Interviewer: An arginine stands out on this helical site of a ferritin-like domain-containing protein from Nocardioides.

The target is: MTTTETVEALQTALAAEHAALFVYGSLGAQTSESATPHVFAEVVDAYSTHRAWRDLLTTRLREEGVEPVPAAPTYELPDIPANVIGVVKAACDLEARCCETYAYVVANTVGQDRSWAIQALTRAAVRQTALGLPPGSWPGASDLG

The starting minibinder is: MSKELTKIEITIAILSKLISKNINLTDEDIFQLGSDLGEAMGSKDPEDAHFAYIFAQQLFKKK

Backbone model:
Amino acid sequence: MTTTETVEALQTALAAEHAALFVYGSLGAQTSESATPHVFAEVVDAYSTHRAWRDLLTTRLREEGVEPVPAAPTYELPDIPANVIGVVKAACDLEARCCETYAYVVANTVGQDRSWAIQALTRAAVRQTALGLPPGSWPGASDLG
Amino acid sequence: MSKELTKIEITIAILSKLISKNINLTDEDIFQLGSDLGEAMGSKDPEDAHFAYIFAQQLFKKK
């Protein structure tokens, strides 16, 4: 039986994914594939990942007979420099917020919902850590230096 | 520097986050976390799940 707490957690995660897709869409638009190809690839991969998570959350909520929370028409974008360093910083901060969101989901779910949330948390944590490492520590780091 | 240190940092960050939310993790949750971490880092090493499990037991000081 799915609890009210589980539904609230899944809706919270879905709302966060809507915001993440809007932010990553903007980051992709600010990132030159030709000048900084590895950061661009990372942003595209992250966008694709969050899109998949949004779709899974939407399906999961509908399986419970719940109307998935819709995306807002717009979101506040990060106030950071419009350059590749700013893109990496914004992506890193976004993944940190995703970690907070999915920790909350883990706390309020059980079973397969919980197992999936642990996976999402782990993947967000790995991306956050990679984006925060010094230049030369991951493929996209060469774009920064 | 080393991939082992990065694994430790991520494991601590995830477990500390979950502890701060007052979450009671089962042994299965911790094993899943270690397996997921290894997979996310591109590792096929089954010892990654065992590492997370042993490390989490130390942090939680289970009796």
């Amino acid at each position: 039986m799915t609890t009210t707490e589980t539904v609230e957690a899944l809706q919270t995660a879905l709302a966060a994914e809507h915001a993440a897709l809007f932010v990553y869409g903007s980051l992709g638009a600010q990132t030159s594939e030709s000048a900084t190809p590895h950061v661009f690839a990372e942003v595209v991969d992250a966008y694709s990942t969050h899109r998949a998570w949004r779709d899974l959350l939407t399906t999961r909520l509908r399986e419970e007979g719940v109307e998935p929370v819709p995306a807002a028409p717009t979101y506040e974008l990060p106030d950071i420099p419009a350059n590749v360093i700013g893109v990496v910083k914004a992506a890193c901060d976004l993944e940190a917020r995703c970690c907070e969101t999915y920790a909350y989901v883990v706390a309020n779910t059980v079973g397969q919902d919980r197992s999936w949330a642990i996976q999402a948390l782990t993947r967000a944590a790995v991306r956050q850590t990679a984006l925060g490492l010094p230049p030369g520590s991951w493929p996209g780091a060469s774009d920064l230096g | 520097m080393s991939k082992e240190l990065t694994k430790i940092e991520i494991t601590i960050a995830i477990l500390s986050k979950l502890i701060s939310k007052n979450i009671n993790l089962t042994d299965e949750d911790i094993f899943q976390l270690g397996s997921d971490l290894g997979e996310a880092m591109g590792s096929k090493d089954p010892e990654d799940a065992h590492f997370a499990y042993i490390f989490a037991q130390q942090l939680f000081k289970k009796k």

How do they meet?

Designer: That arginine, the target's Arg114, forms a salt bridge with binder Asp29 and a backbone hydrogen bond with binder Asn24. Two binder helices and their connecting loop cover the largely nonpolar surface nearby. All structures and binding outcomes here are computed, not measured. Residues numbered 99 and above belong to the target, lower ones to the binder.

Interviewer: What happens with Ile23Val and Leu37Tyr?

Designer: The variant ranks worse than the start. Ile23 lay against Val106 and Ala107, and Leu37 against Thr122. Now the binder cannot be placed reliably, and either change could be responsible.

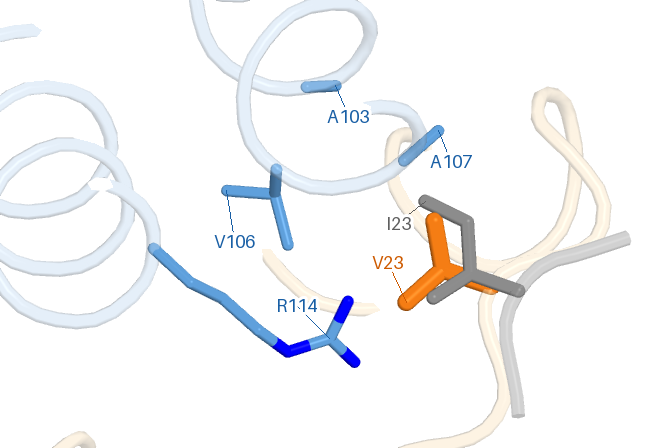
Ile23Val near target Val106 and Ala107, with the old side chain gray, the new orange and target residues blue. Throughout, dashed lines are the polar contacts of just the one model drawn; the text follows the consensus of the predictions, so the two can differ.

Interviewer: And Leu33Trp with Asp36Tyr?

Designer: The modelled interface deteriorates. Leu33 touched Ile118, while Asp36 hydrogen-bonded to the Gln119 backbone. No dependable pose remains, perhaps because two bulky rings crowd helix 2's contact face.

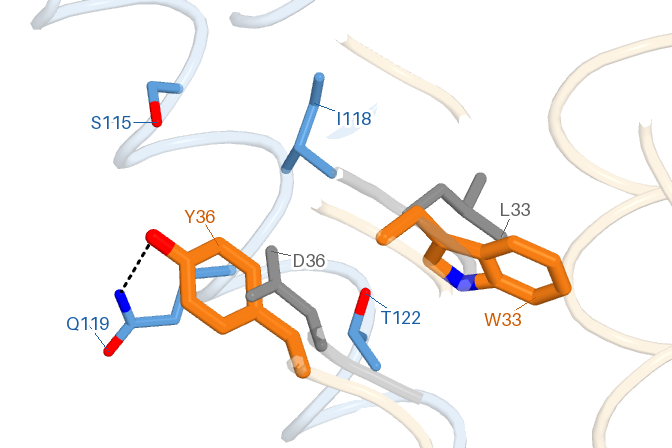
Leu33Trp and Asp36Tyr with target Ser115, Ile118, Gln119 and Thr122.

Interviewer: What about Leu33Gly alone?

Designer: It is expected to hurt, and the pose becomes uncertain. Glycine has no side chain to cover Ile118 and tends to loosen helices; either could matter.

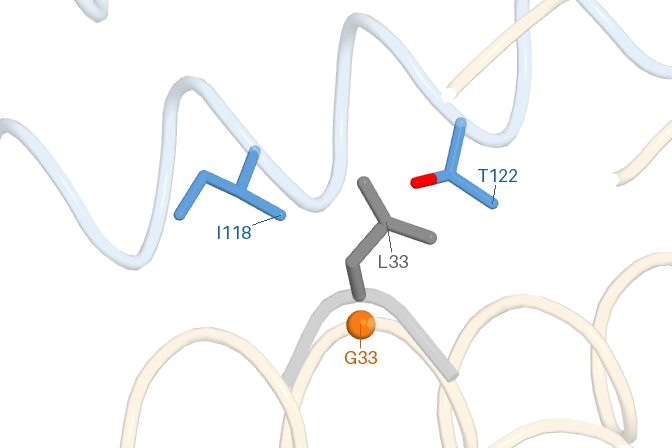
Leu33Gly beside target Ile118 and Thr122.

Interviewer: How do Leu25Phe and Ala40Arg fare?

Designer: They rank worse, with no trustworthy placement. Leu25 only grazed Arg114, whereas Ala40 nestled against Arg123 and Val126. A long, positive side chain beside Arg123 may be unwelcome, though the changes aren't separated.

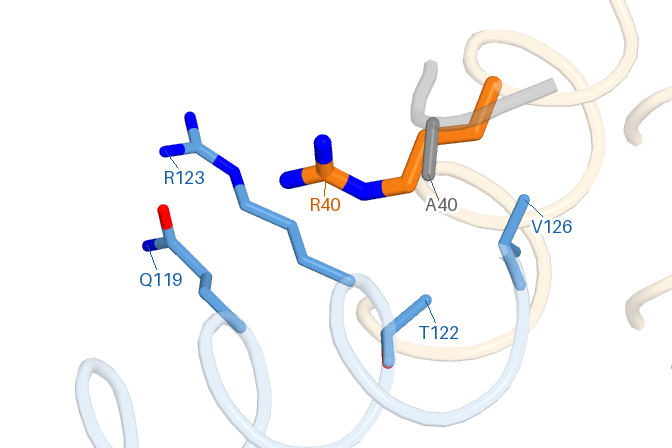
Ala40Arg near target Arg123 and Val126.

Interviewer: And Ile23Val by itself?

Designer: The modelled interface improves, making this the running best. The shorter loop residue keeps Ala107 and gives up Val106, which doesn't obviously explain the gain. It does suggest Leu37Tyr caused the earlier pair's setback.

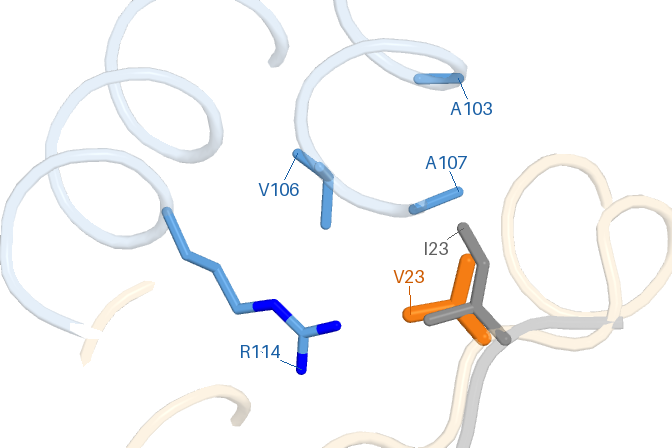
Ile23Val with target Ala103, Val106, Ala107 and Arg114.

Interviewer: With Val23 kept, what do Lys21Phe and Gln32Met do?

Designer: Together they are expected to hurt. Phe21 still touches Ala103 and Tyr104 but cannot make lysine's salt bridge to Glu100. Met32 rests on Ser115, which glutamine only brushed. The lost charge pairing may contribute.

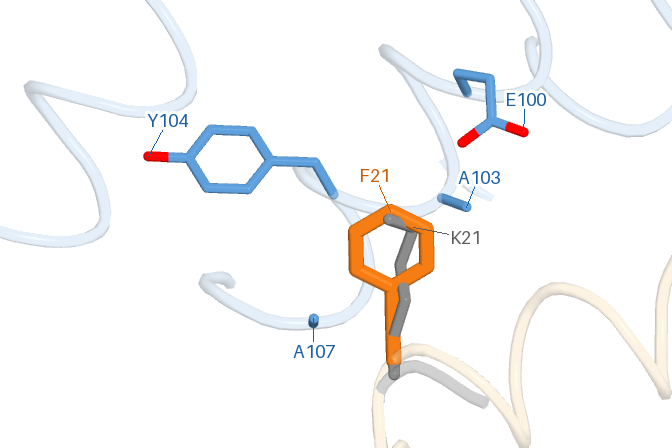
Lys21Phe among target Glu100, Ala103, Tyr104 and Ala107.

Interviewer: What about Thr11Val and Ala13Lys?

Designer: This variant ranks better and becomes the running best. Neither position had a steady contact. Lys13 still has none, but Val11 meets Ala125, Val126 and Thr129. Swapping a hydroxyl for a methyl plausibly suits that patch, although valine isn't tested alone.

The pose also shifts: Leu15 and Ile19 reach Leu121, and Leu18 reaches Cys99, while Ile10 leaves Val126 and Ile14 leaves Leu121 and Thr122.

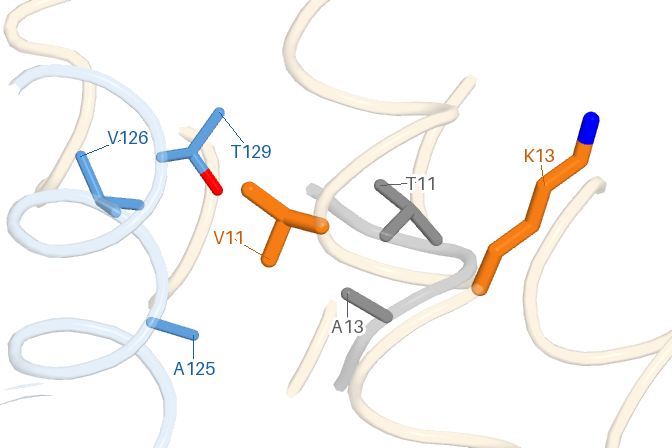
Thr11Val and Ala13Lys with target Ala125, Val126 and Thr129, the old binder laid onto the new pose.

Interviewer: From there, Lys21Gln?

Designer: It ranks worse. In this pose neither lysine nor glutamine holds a target contact. Ile19 loses Leu121, so the effect may be indirect.

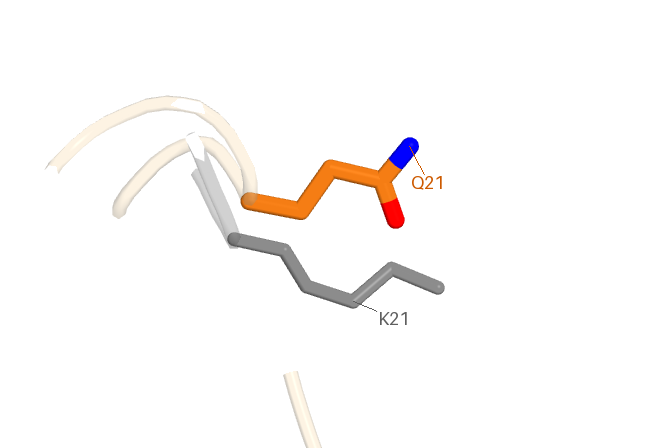
Lys21Gln, with no target residue close enough to draw.

Interviewer: And Ile10Val with Leu33Ala?

Designer: The modelled interface deteriorates sharply, leaving no reliable pose. Ile10 touched Thr129, and Leu33 covered Ile118. Trimming Leu33 echoes the glycine result, but both changes remove nonpolar bulk.

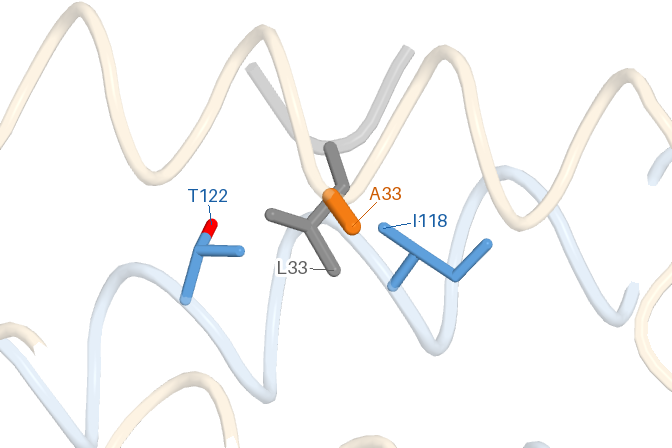
Leu33Ala near target Ile118 and Thr122, the variant laid onto the earlier design's pose.

Interviewer: How about Ile8Glu and Lys44Asp?

Designer: The pair is expected to hurt. Neither position steadily touches the target before or after, yet helix 1 slips toward its original arrangement. Ile10 and Ile14 regain contacts, Val11 loses Ala125 and Val126, and Leu15 loses Leu121. Why is unclear.

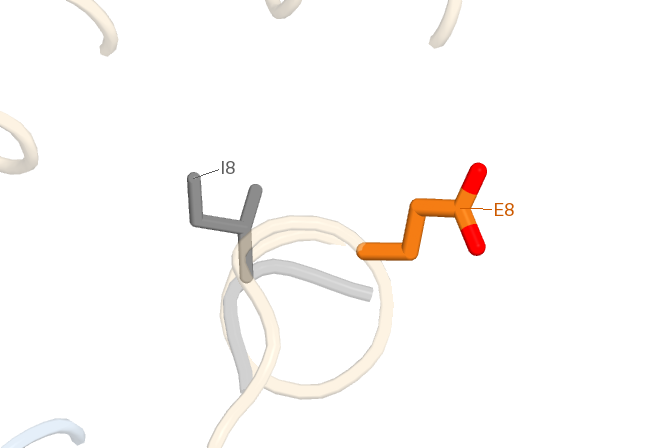
Ile8Glu, with no target residue within drawing range.

Interviewer: What follows from Leu5Glu and Ser20Lys?

Designer: They are expected to help, and both join the running best. Neither position has a lasting target contact, before or after. Elsewhere, Gln32 settles against Ser115, hydrogen-bonding to its side chain and backbone. That may underlie the gain, though how either change brings it about is unexplained.

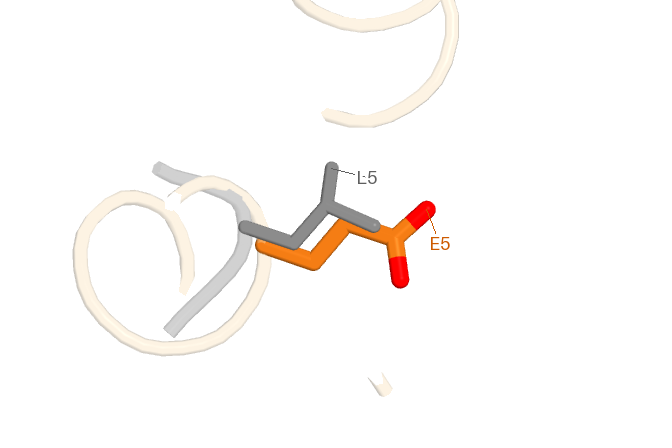
Leu5Glu, with no target residue near enough to show.

Interviewer: On that design, Thr6Ile?

Designer: It ranks far worse. Threonine had no steady contact, and isoleucine merely skims Thr129. The pose moves, with Ile10 taking Val126 from Val11 and Ile14 replacing Leu15 on Leu121. An extra nonpolar residue here may favor the older arrangement.

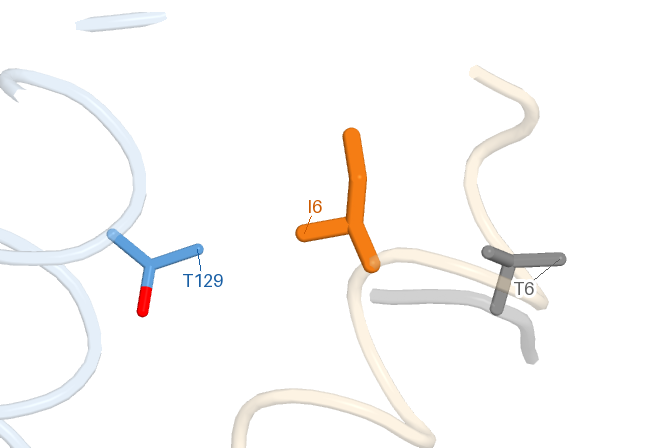
Thr6Ile beside target Thr129.

Interviewer: And Leu37Gln?

Designer: The modelled interface deteriorates severely, with no credible placement. Leucine sat against Thr122. Given the tyrosine variant too, this spot seems to prefer a medium-sized, wholly nonpolar side chain.

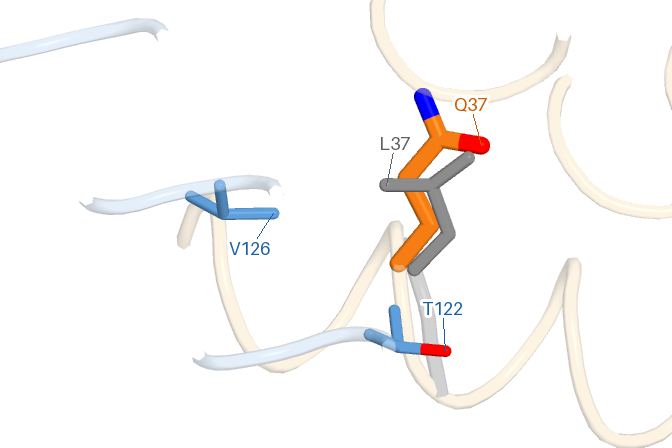
Leu37Gln near target Thr122 and Val126.

Interviewer: What does Ile10Val do alone?

Designer: It ranks worse. Both side chains just graze Thr129, so contacts don't explain it. The earlier, larger drop with Leu33Ala probably owed something to alanine, although the background differed.

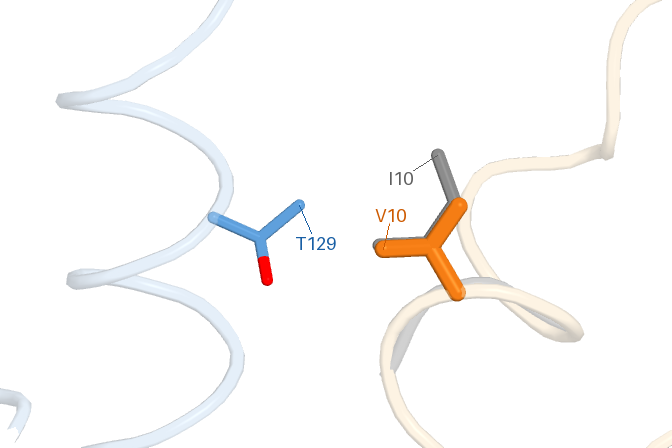
Ile10Val beside target Thr129.

Interviewer: And Glu4Arg with Lys17Ser?

Designer: These are expected to hurt considerably. Neither original residue holds a contact in the running best; Arg4 gains none, and Ser17 brushes Cys99 and Ala103. The pose shifts, pulling Val11 off Val126 and Thr129, and Leu15 off Leu121. Neither change can be singled out.

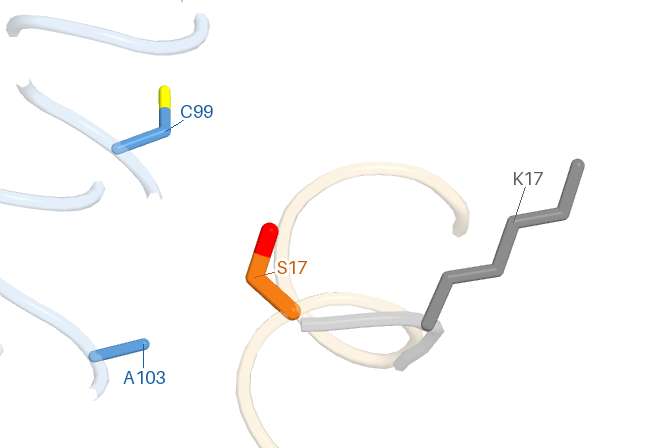
Lys17Ser near target Cys99 and Ala103.

Interviewer: What about Asp36Ala and Ala40Asn?

Designer: The variant ranks far worse. Ala36 still touches Gln119 and Thr122 but loses aspartate's backbone hydrogen bond. Asn40 keeps its neighbors and adds a hydrogen bond to Arg123, yet Val11 and Leu15 are displaced again. A new bond evidently need not improve the whole fit.

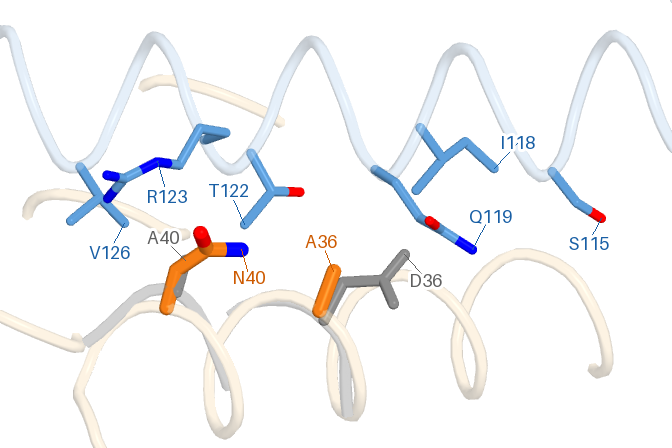
Asp36Ala and Ala40Asn near target Gln119, Thr122, Arg123 and Val126.

Interviewer: Which design comes out best overall?

Designer: The one carrying Leu5Glu, Thr11Val, Ala13Lys, Ser20Lys and Ile23Val. It ranks far better than the start, with a confidently predicted interface.

Its sequence is: MSKEETKIEIVIKILSKLIKKNVNLTDEDIFQLGSDLGEAMGSKDPEDAHFAYIFAQQLFKKK

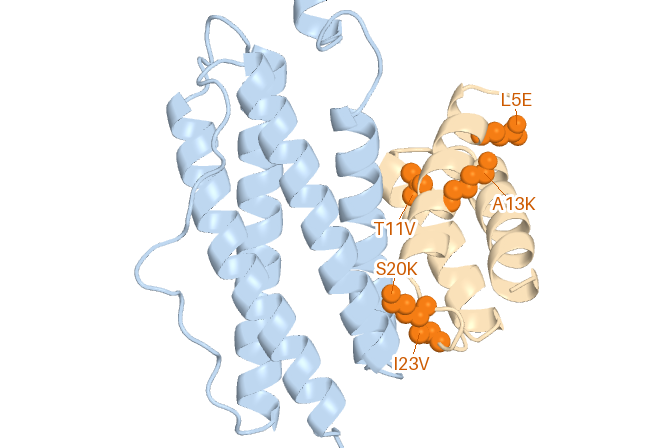
The final complex, target pale blue and binder pale orange, with side chains that differ from the start as orange spheres.

Interviewer: So what does this target want from a binder?

Designer: The predictions favor aliphatic side chains along helix 1 and the loop: Val11 on Val126 and Thr129, Leu15 and Ile19 on Leu121, Leu18 by Cys99 and Glu100, and a compact Val23 on Ala107. Helix 2 contributes Leu33 on Ile118, Leu37 on Thr122, a small Ala40 by Arg123, and Met41 on Val126.

Polar partners complete the modelled fit: Asp29 and the backbone bond at Asn24 for Arg114, Gln32 for Ser115, and Asp36 for the Gln119 backbone.

The predictions disfavor stripping back Leu33, making position 37 polar, shortening Ile10, and removing Lys21's charge. Bulkier residues on helix 2's contact face also fare poorly, though only tested in pairs. Even away from the interface, be wary of changes that draw Val11 and Leu15 off their target patches.